The target was small ribosomal subunit protein uS10 from Gluconacetobacter diazotrophicus.

Target sequence: MDNQNIRIRLKAYDHRVLDNSTKEIVNTAKRTGARVRGPIPLPTHIEKFTVNRSPHVDKKSREQFEIRTHRRLLDIVEPTPQTVDALMKLDLAAGVDVEIKL

Starting nanobody binder, numbered sequentially along its chain: QVQLVESGGGLVQAGGSLRLSCAASGRIDRQLYLGWFRRAPGKEREFVATIVSMTGRTFYTDSVKGRFTISRDHAKNTVSLQMNSLRPEDTAVYYCAASNMLRGRTDPEKYKYWGQGTRVTVSA

The predicted pose of the binder on its target:
């Protein structure tokens, strides 16, 4: 149990927000005495949508949009109980999902 | 995967006590939060209590603080909710749930695994 690594997956639509939140997690882990591996980028997930802007059926009236979900992966090595408590208390920016793999 | 089964619900008079139990199977040790939600008639699910599996730290909704206690028995792989000083307002179906999302520990949409629920009725 004390030797269990914590794997963290972060996702966000804004890569700058994602990288800032990732730095906060890395710094928090290091302050509590844990070591960190990564962060590494994971493939960006791209979703594309086509929407007609007009009731007239015309290929020039179509708009295409895409949503990009940026992802990062990191491992916290030799986490302490203080590490977990500190991570739970982090006030990360809105729009960042943080999944814990134990 | 994770399977959760609640038990211990029933009818009790106001001021009484009940202990709910949640038997867990599967990879429950991979979940960050193990907790309880409840749904009163005609209402949405609301957070009751959760325990952090790695640290044992507990969190409660304000209306149950001091009356309810969440605990975990690692040997039996169970999560329990001791409910004391019960009130008619505590009447609900109680659900055991688990999550591995760091944020949103009080948000039912962040919990992936759910039990079937156990009914608690508190009479005046």
């Amino acid at each position: 149990m004390d030797n269990q690594n914590i794997r963290i997956r972060l996702k966000a639509y804004d890569h700058r927000v994602l990288d800032n939140s990732t730095k906060e997690i890395v710094n928090t882990a290091k302050r509590t005495g844990a070591r960190v591996r990564g962060p590494i980028p994971l493939p960006t997930h791209i979703e594309k949508f086509t929407v007609n802007r007009s009731p007239h059926v015309d290929k020039k009236s179509r708009e295409q949009f895409e949503i990009r979900t940026h992802r990062r992966l990191l491992d916290i090595v030799e986490p302490t109980p203080q590490t977990v408590d500190a991570l739970m208390k982090l006030d990360l920016a809105a729009g960042v999902d943080v999944e814990i793999k134990l | 995967q994770v399977q959760l089964v609640e038990s211990g619900g029933g009818l009790v008079q106001a001021g009484g006590s009940l202990r709910l139990s949640c038997a867990a199977s599967g990879r429950i040790d991979r979940q960050l939060y193990l907790g309880w939600f409840r749904r009163a008639p005609g209402k949405e699910r609301e957070f009751v209590a959760t325990i952090v599996s790695m640290t044992g730290r507990t969190f409660y909704t304000d209306s149950v603080k001091g009356r309810f206690t969440i605990s975990r028995d690692h040997a039996k792989n169970t999560v329990s909710l001791q409910m004391n000083s019960l009130r008619p307002e505590d009447t609900a179906v109680y659900y055991c749930a688990a999550s591995n999302m760091l944020r949103g520990r009080t948000d039912p949409e962040k919990y992936k695994y759910w039990g079937q629920g156990t009914r608690v009725t508190v009479s005046a």

All structures and effects on binding described here came from computational prediction, not from laboratory measurement.

The first step changed S to T at position 53, N to S at position 100 and R to L at position 105, which severely compromised predicted affinity. Binder S100 kept the asparagine's hydrogen bonds to target E99 and I100, while T53 and L105 only grazed the target. Binder R103 stopped resting against target L92, but these small shifts did not explain so large a loss.

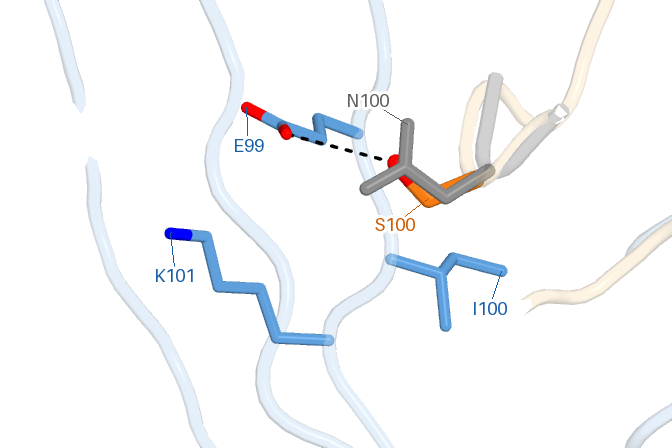
N to S at position 100 is shown near target E99, I100 and K101, with the old side chain gray, the new one orange and target residues blue. These views use one predicted model apiece and draw its polar contacts as dashes; a bond that most other predictions lack is treated as absent in the text.

When M to Y at position 101 went into the starting design, predicted affinity fell. The tyrosine lay against target D97 and E99, as the methionine had. The cost may have arisen in CDR2, where binder M54 lost target I6 and binder T55 traded target V84 for P81.

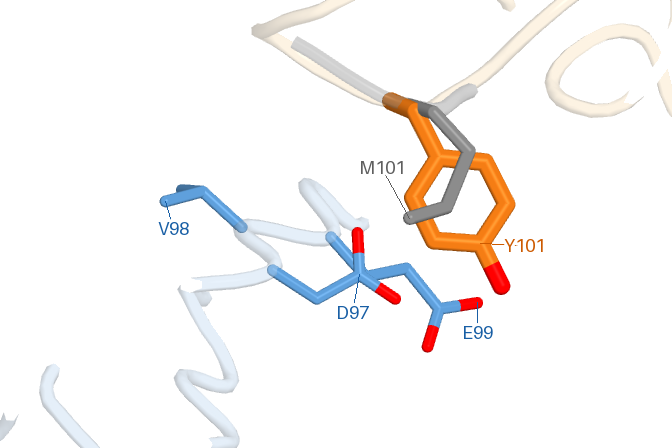
M to Y at position 101 is shown beside target D97, V98 and E99.

With N to M at position 100 and R to A at position 103, the starting design's engagement was predicted to be greatly impaired. Alanine could not reproduce the arginine's hydrogen bonds to the backbone of target L92, A93 and V96. However, no reliable complex emerged, and neither change could be blamed alone.

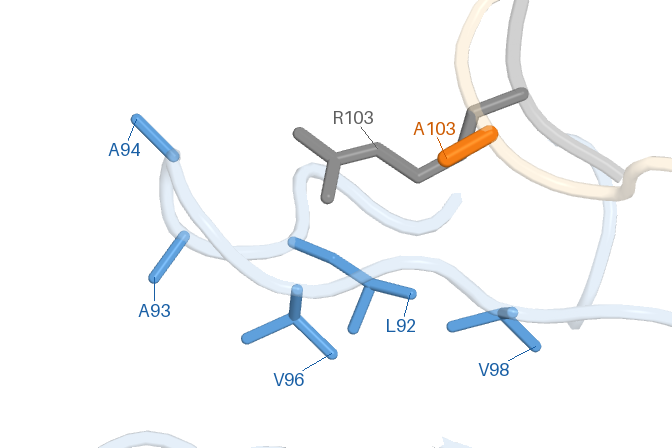
R to A at position 103 is shown with target L92, A93 and V96.

The model suggested that R to F at position 30 with F to L at position 59 left affinity lower than before. Binder F30 touched target L102 as the arginine had, but the smaller L59 lost the phenylalanine's contact with target M88, a plausible cost. The pair was discarded.

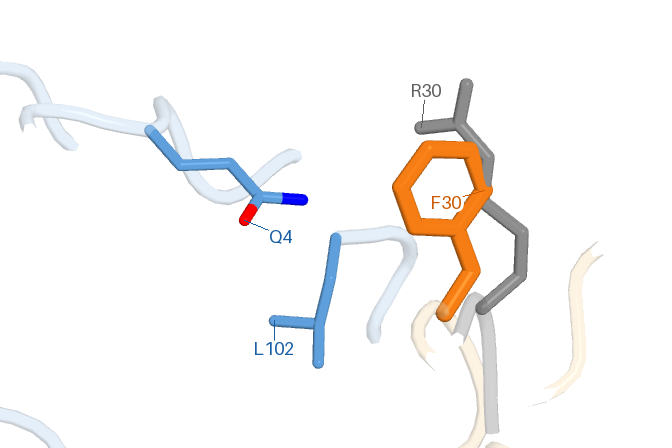
R to F at position 30 is shown near target Q4 and L102.

Changing R to Q at position 103 left predicted affinity about the same. The glutamine stayed against target L92 and hydrogen-bonded to the backbone of target L90 instead of L92, A93 and V96. Another polar side chain could apparently serve this loop, but the starting sequence remained the best design so far.

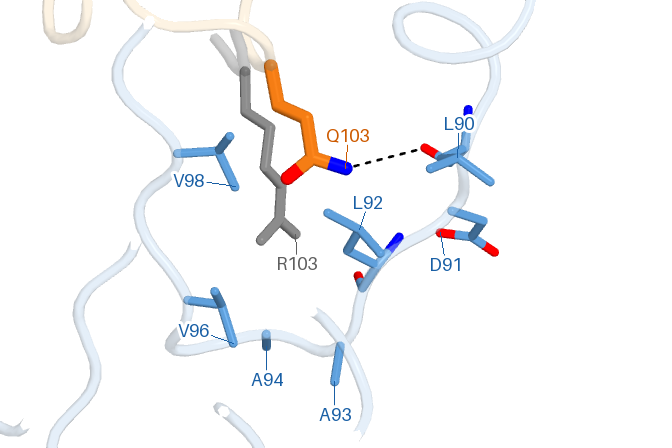
R to Q at position 103 is shown with target L90, L92, A93 and V96.

When the binder received M to R at position 54, L to W at position 102 and R to L at position 103, predicted affinity fell sharply. The variant could not be placed with confidence. Binder M54 had touched target I6, V84 and L102, and the binder's own L102 had nestled among target L87, M88, V98 and I100. Charge or bulk may have suited these hydrophobic sites poorly.

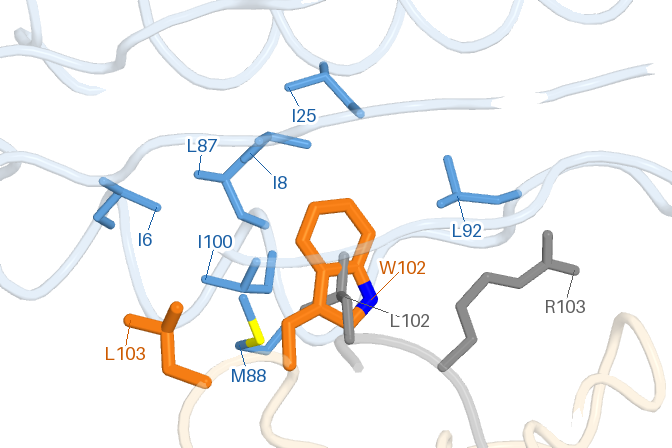
L to W at position 102 and R to L at position 103 are shown near target L87, M88, L92 and I100.

With R to W at position 57 and N to W at position 100, engagement was expected to be badly impaired. Removing the arginine ended a possible repulsion from target K89, but tryptophan at position 100 may have crowded the backbone pairing with target I100. There was no dependable structure to confirm this.

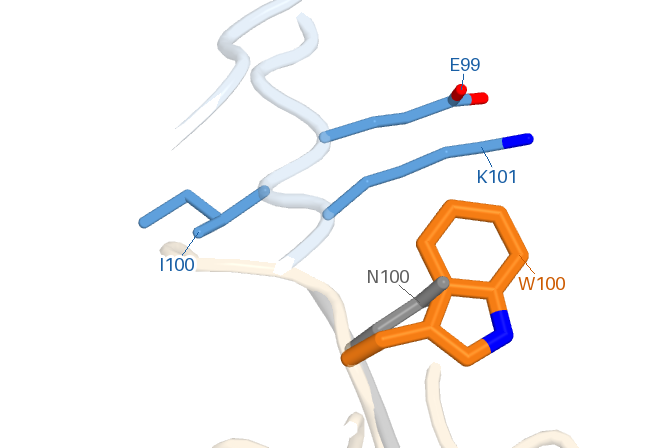
N to W at position 100 is shown beside target E99, I100 and K101.

The model suggested that R to D at position 30, M to V at position 101 and R to I at position 103 left affinity far lower. The binder's placement was again uncertain. Like alanine and leucine before it, isoleucine at position 103 offered no side-chain hydrogen bonds, though none of these was tried alone.

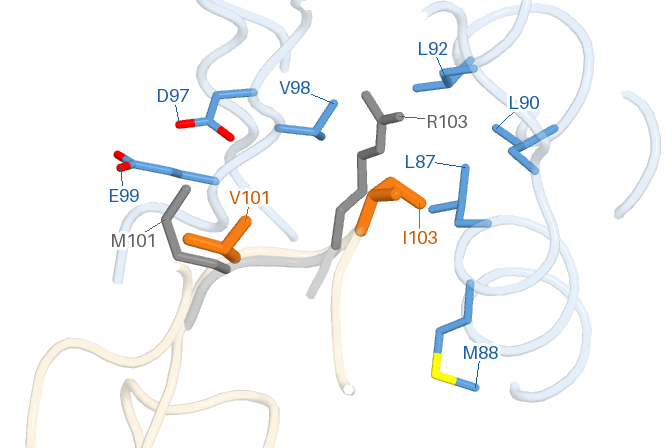
R to I at position 103 and M to V at position 101 are shown with target L92, D97 and E99.

Changing Y to I at position 33, still in the starting design, compromised predicted affinity. The isoleucine settled against target M88, which the tyrosine had only brushed. Yet binder F59 lost that same methionine and binder M54 lost target I6, so the local gain was perhaps outweighed.

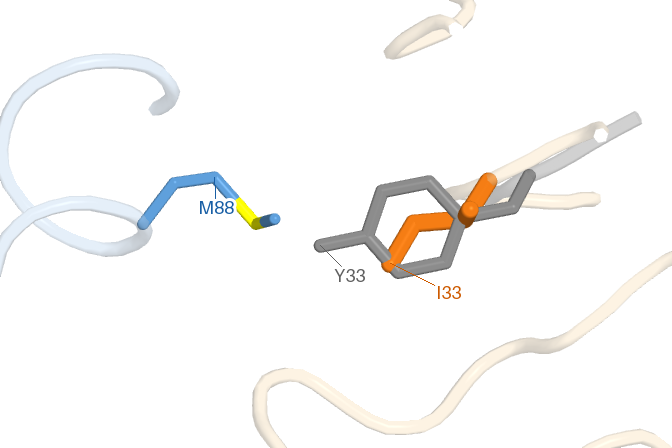
Y to I at position 33 is shown next to target M88.

When Q to S at position 31, R to W at position 57 and M to L at position 101 went in together, predicted affinity fell. Position 31 stayed peripheral, and binder W57 lay against target D85 and M88. However, target D97 lost both its contact with binder position 101 and its salt bridge to binder K110, which may have cost more than the tryptophan added.

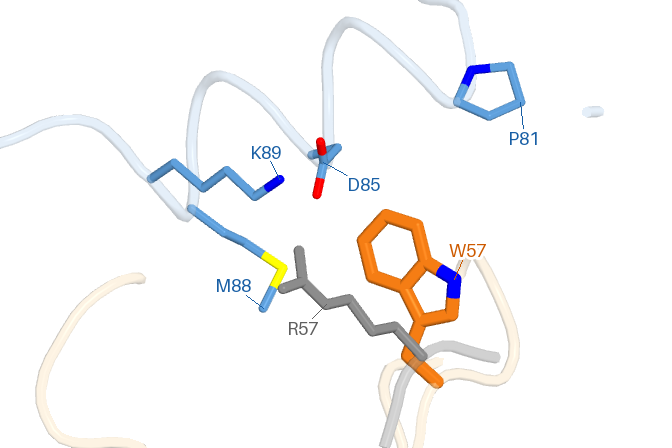
R to W at position 57 is shown with target D85, M88 and K89.

With T to I at position 55 and N to S at position 100, engagement was predicted to be enhanced. Binder I55 reached target P81 as well as V84, plausibly a better match for this nonpolar helix surface. Binder S100 kept the hydrogen bonds to target E99 and I100, and binder L32 gained contact with target I100. The serine had also appeared in the unfavorable first step, which pointed toward the isoleucine without isolating it. This became the best design so far.

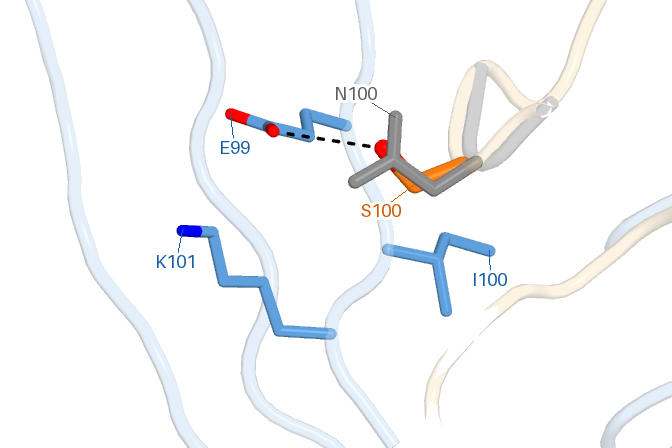
N to S at position 100 is shown beside target E99, I100 and K101.

In this new background, the model suggested that R to Q at position 103 left affinity slightly higher. The glutamine still touched target L92 and bonded to its backbone, but gave up the bonds to target A93 and V96. The contacts did not explain the small gain. The change was carried forward.

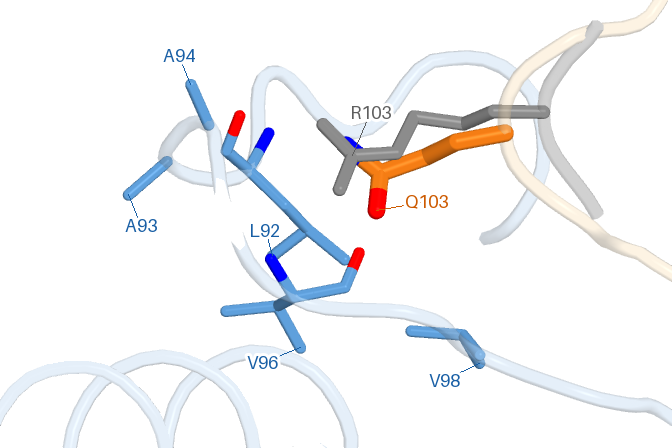
R to Q at position 103 is shown near target L92, A93 and V96.

Changing L to F at position 32, M to Y at position 101 and Q to R at position 103 boosted predicted affinity. Where the leucine had touched only target I100, binder F32 also reached target V84 and M88, probably filling hydrophobic space between helix and strand. Binder Y101 kept target E99 but lost D97, and binder R103 restored the bonds to target A93 and V96. Earlier single changes had favored neither Y101 nor R103, so F32 was the likeliest contributor, though it was never tried alone. All three were kept in the best design so far.

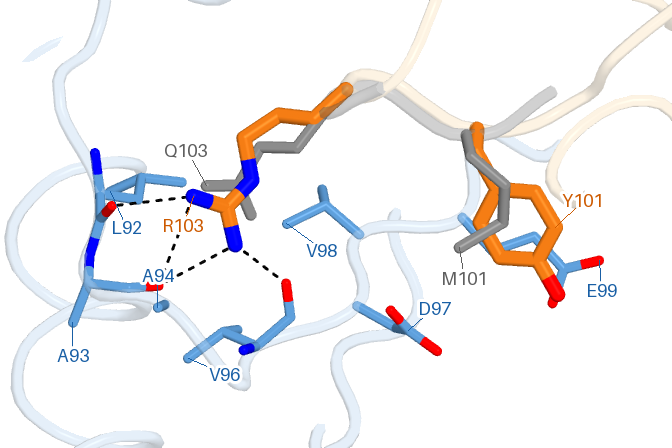
Q to R at position 103 and M to Y at position 101 are shown with target L92, A93, V96, D97 and E99.

When I to K at position 55 and R to T at position 57 entered that design, predicted affinity fell steeply. Binder R57 had by then formed a salt bridge with target D85, whereas the threonine made no lasting contact. Binder K55 took over the bridge but lost target P81, suggesting that a relocated charge could not replace the nonpolar fit. Neither change was kept.

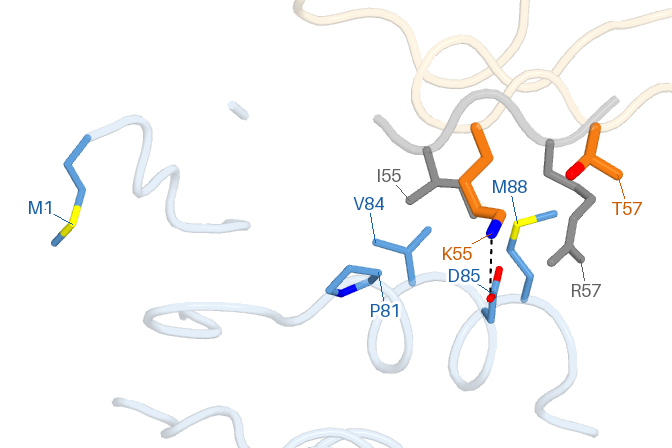
I to K at position 55 and R to T at position 57 are shown near target P81, V84 and D85.

With S to W at position 53 and I to Y at position 55, engagement was expected to be greatly impaired. Binder W53 found no stable partner, while binder Y55 hydrogen-bonded to target D85 but left V84. Binder F32 also lost target V84, and binder V52 lost target M88, as though the large rings had displaced their neighbors. This pair was also dropped.

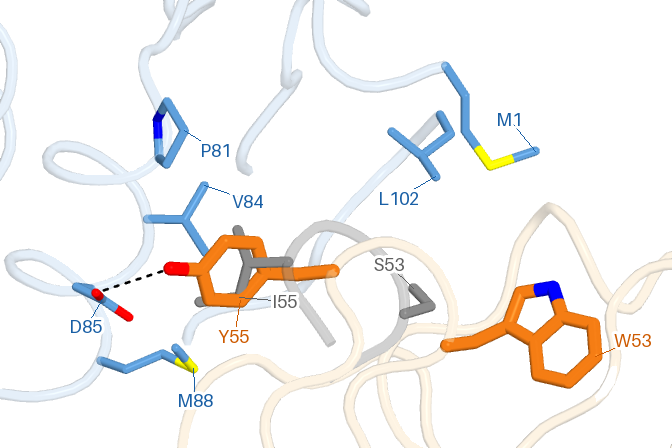
I to Y at position 55 and S to W at position 53 are shown with target P81, V84, D85 and M88.

The model suggested that M to L at position 54, S to N at position 100 and R to K at position 103 left affinity about where it was. Binder L54 kept target I6 and L102 but lost M1 and V84. Binder N100 preserved the backbone pairing, and binder K103 bonded to the backbone of target M88 and L90. These conservative changes seemed tolerable together but were not adopted.

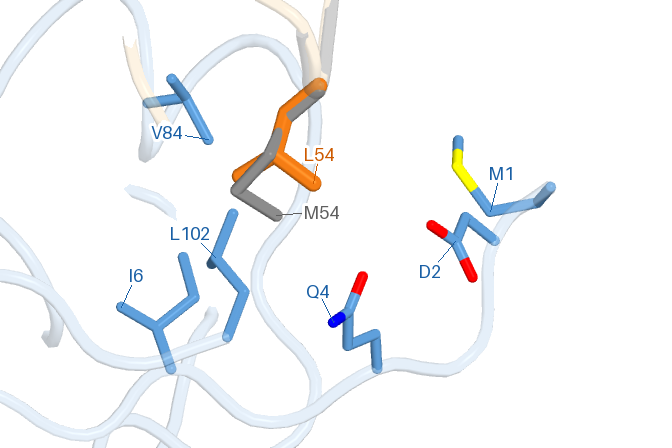
M to L at position 54 is shown among target M1, I6, V84 and L102.

The best design overall came from the thirteenth step, with a confidently modelled interface and far better predicted binding than the start. Its net changes were L to F at position 32, T to I at position 55, N to S at position 100 and M to Y at position 101.

Final sequence: QVQLVESGGGLVQAGGSLRLSCAASGRIDRQFYLGWFRRAPGKEREFVATIVSMIGRTFYTDSVKGRFTISRDHAKNTVSLQMNSLRPEDTAVYYCAASSYLRGRTDPEKYKYWGQGTRVTVSA

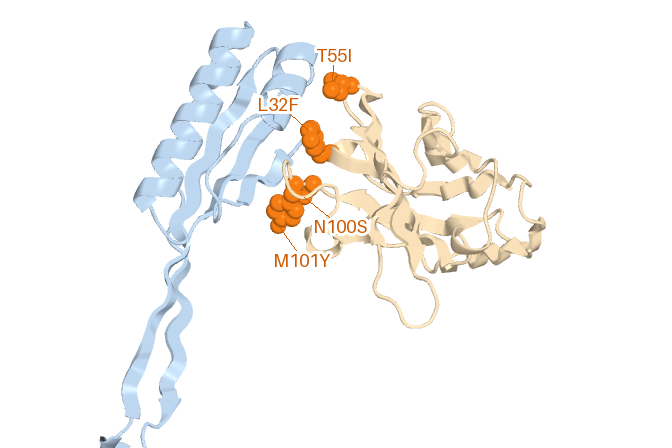
The whole final complex is shown with the target pale blue, the binder pale orange and the side chains that differ from the start as orange spheres.

The predictions favored a binder whose CDR3 paired with the target's strand, backbone to backbone, through binder positions 100 and 102 and target I100 and V98. This arrangement went with a small polar serine or asparagine at binder position 100 and a leucine at 102 reaching toward target L87 and M88. Binder position 103 suited a long hydrogen-bond donor (arginine, glutamine or lysine), and binder K110 supplied a salt bridge to target D97.

They also favored hydrophobic cover over target P81, V84 and M88, provided by binder F32, V52, M54, I55 and F59, with binder R57 pairing with target D85 alongside. Isoleucine at binder position 33 was disfavored on its own, as was tyrosine at 101 in the starting background. The other choices to avoid, inferred only from combined changes, included nonpolar residues at binder position 103, bulky replacements at 53, 100 or 102, and lysine or tyrosine at 55.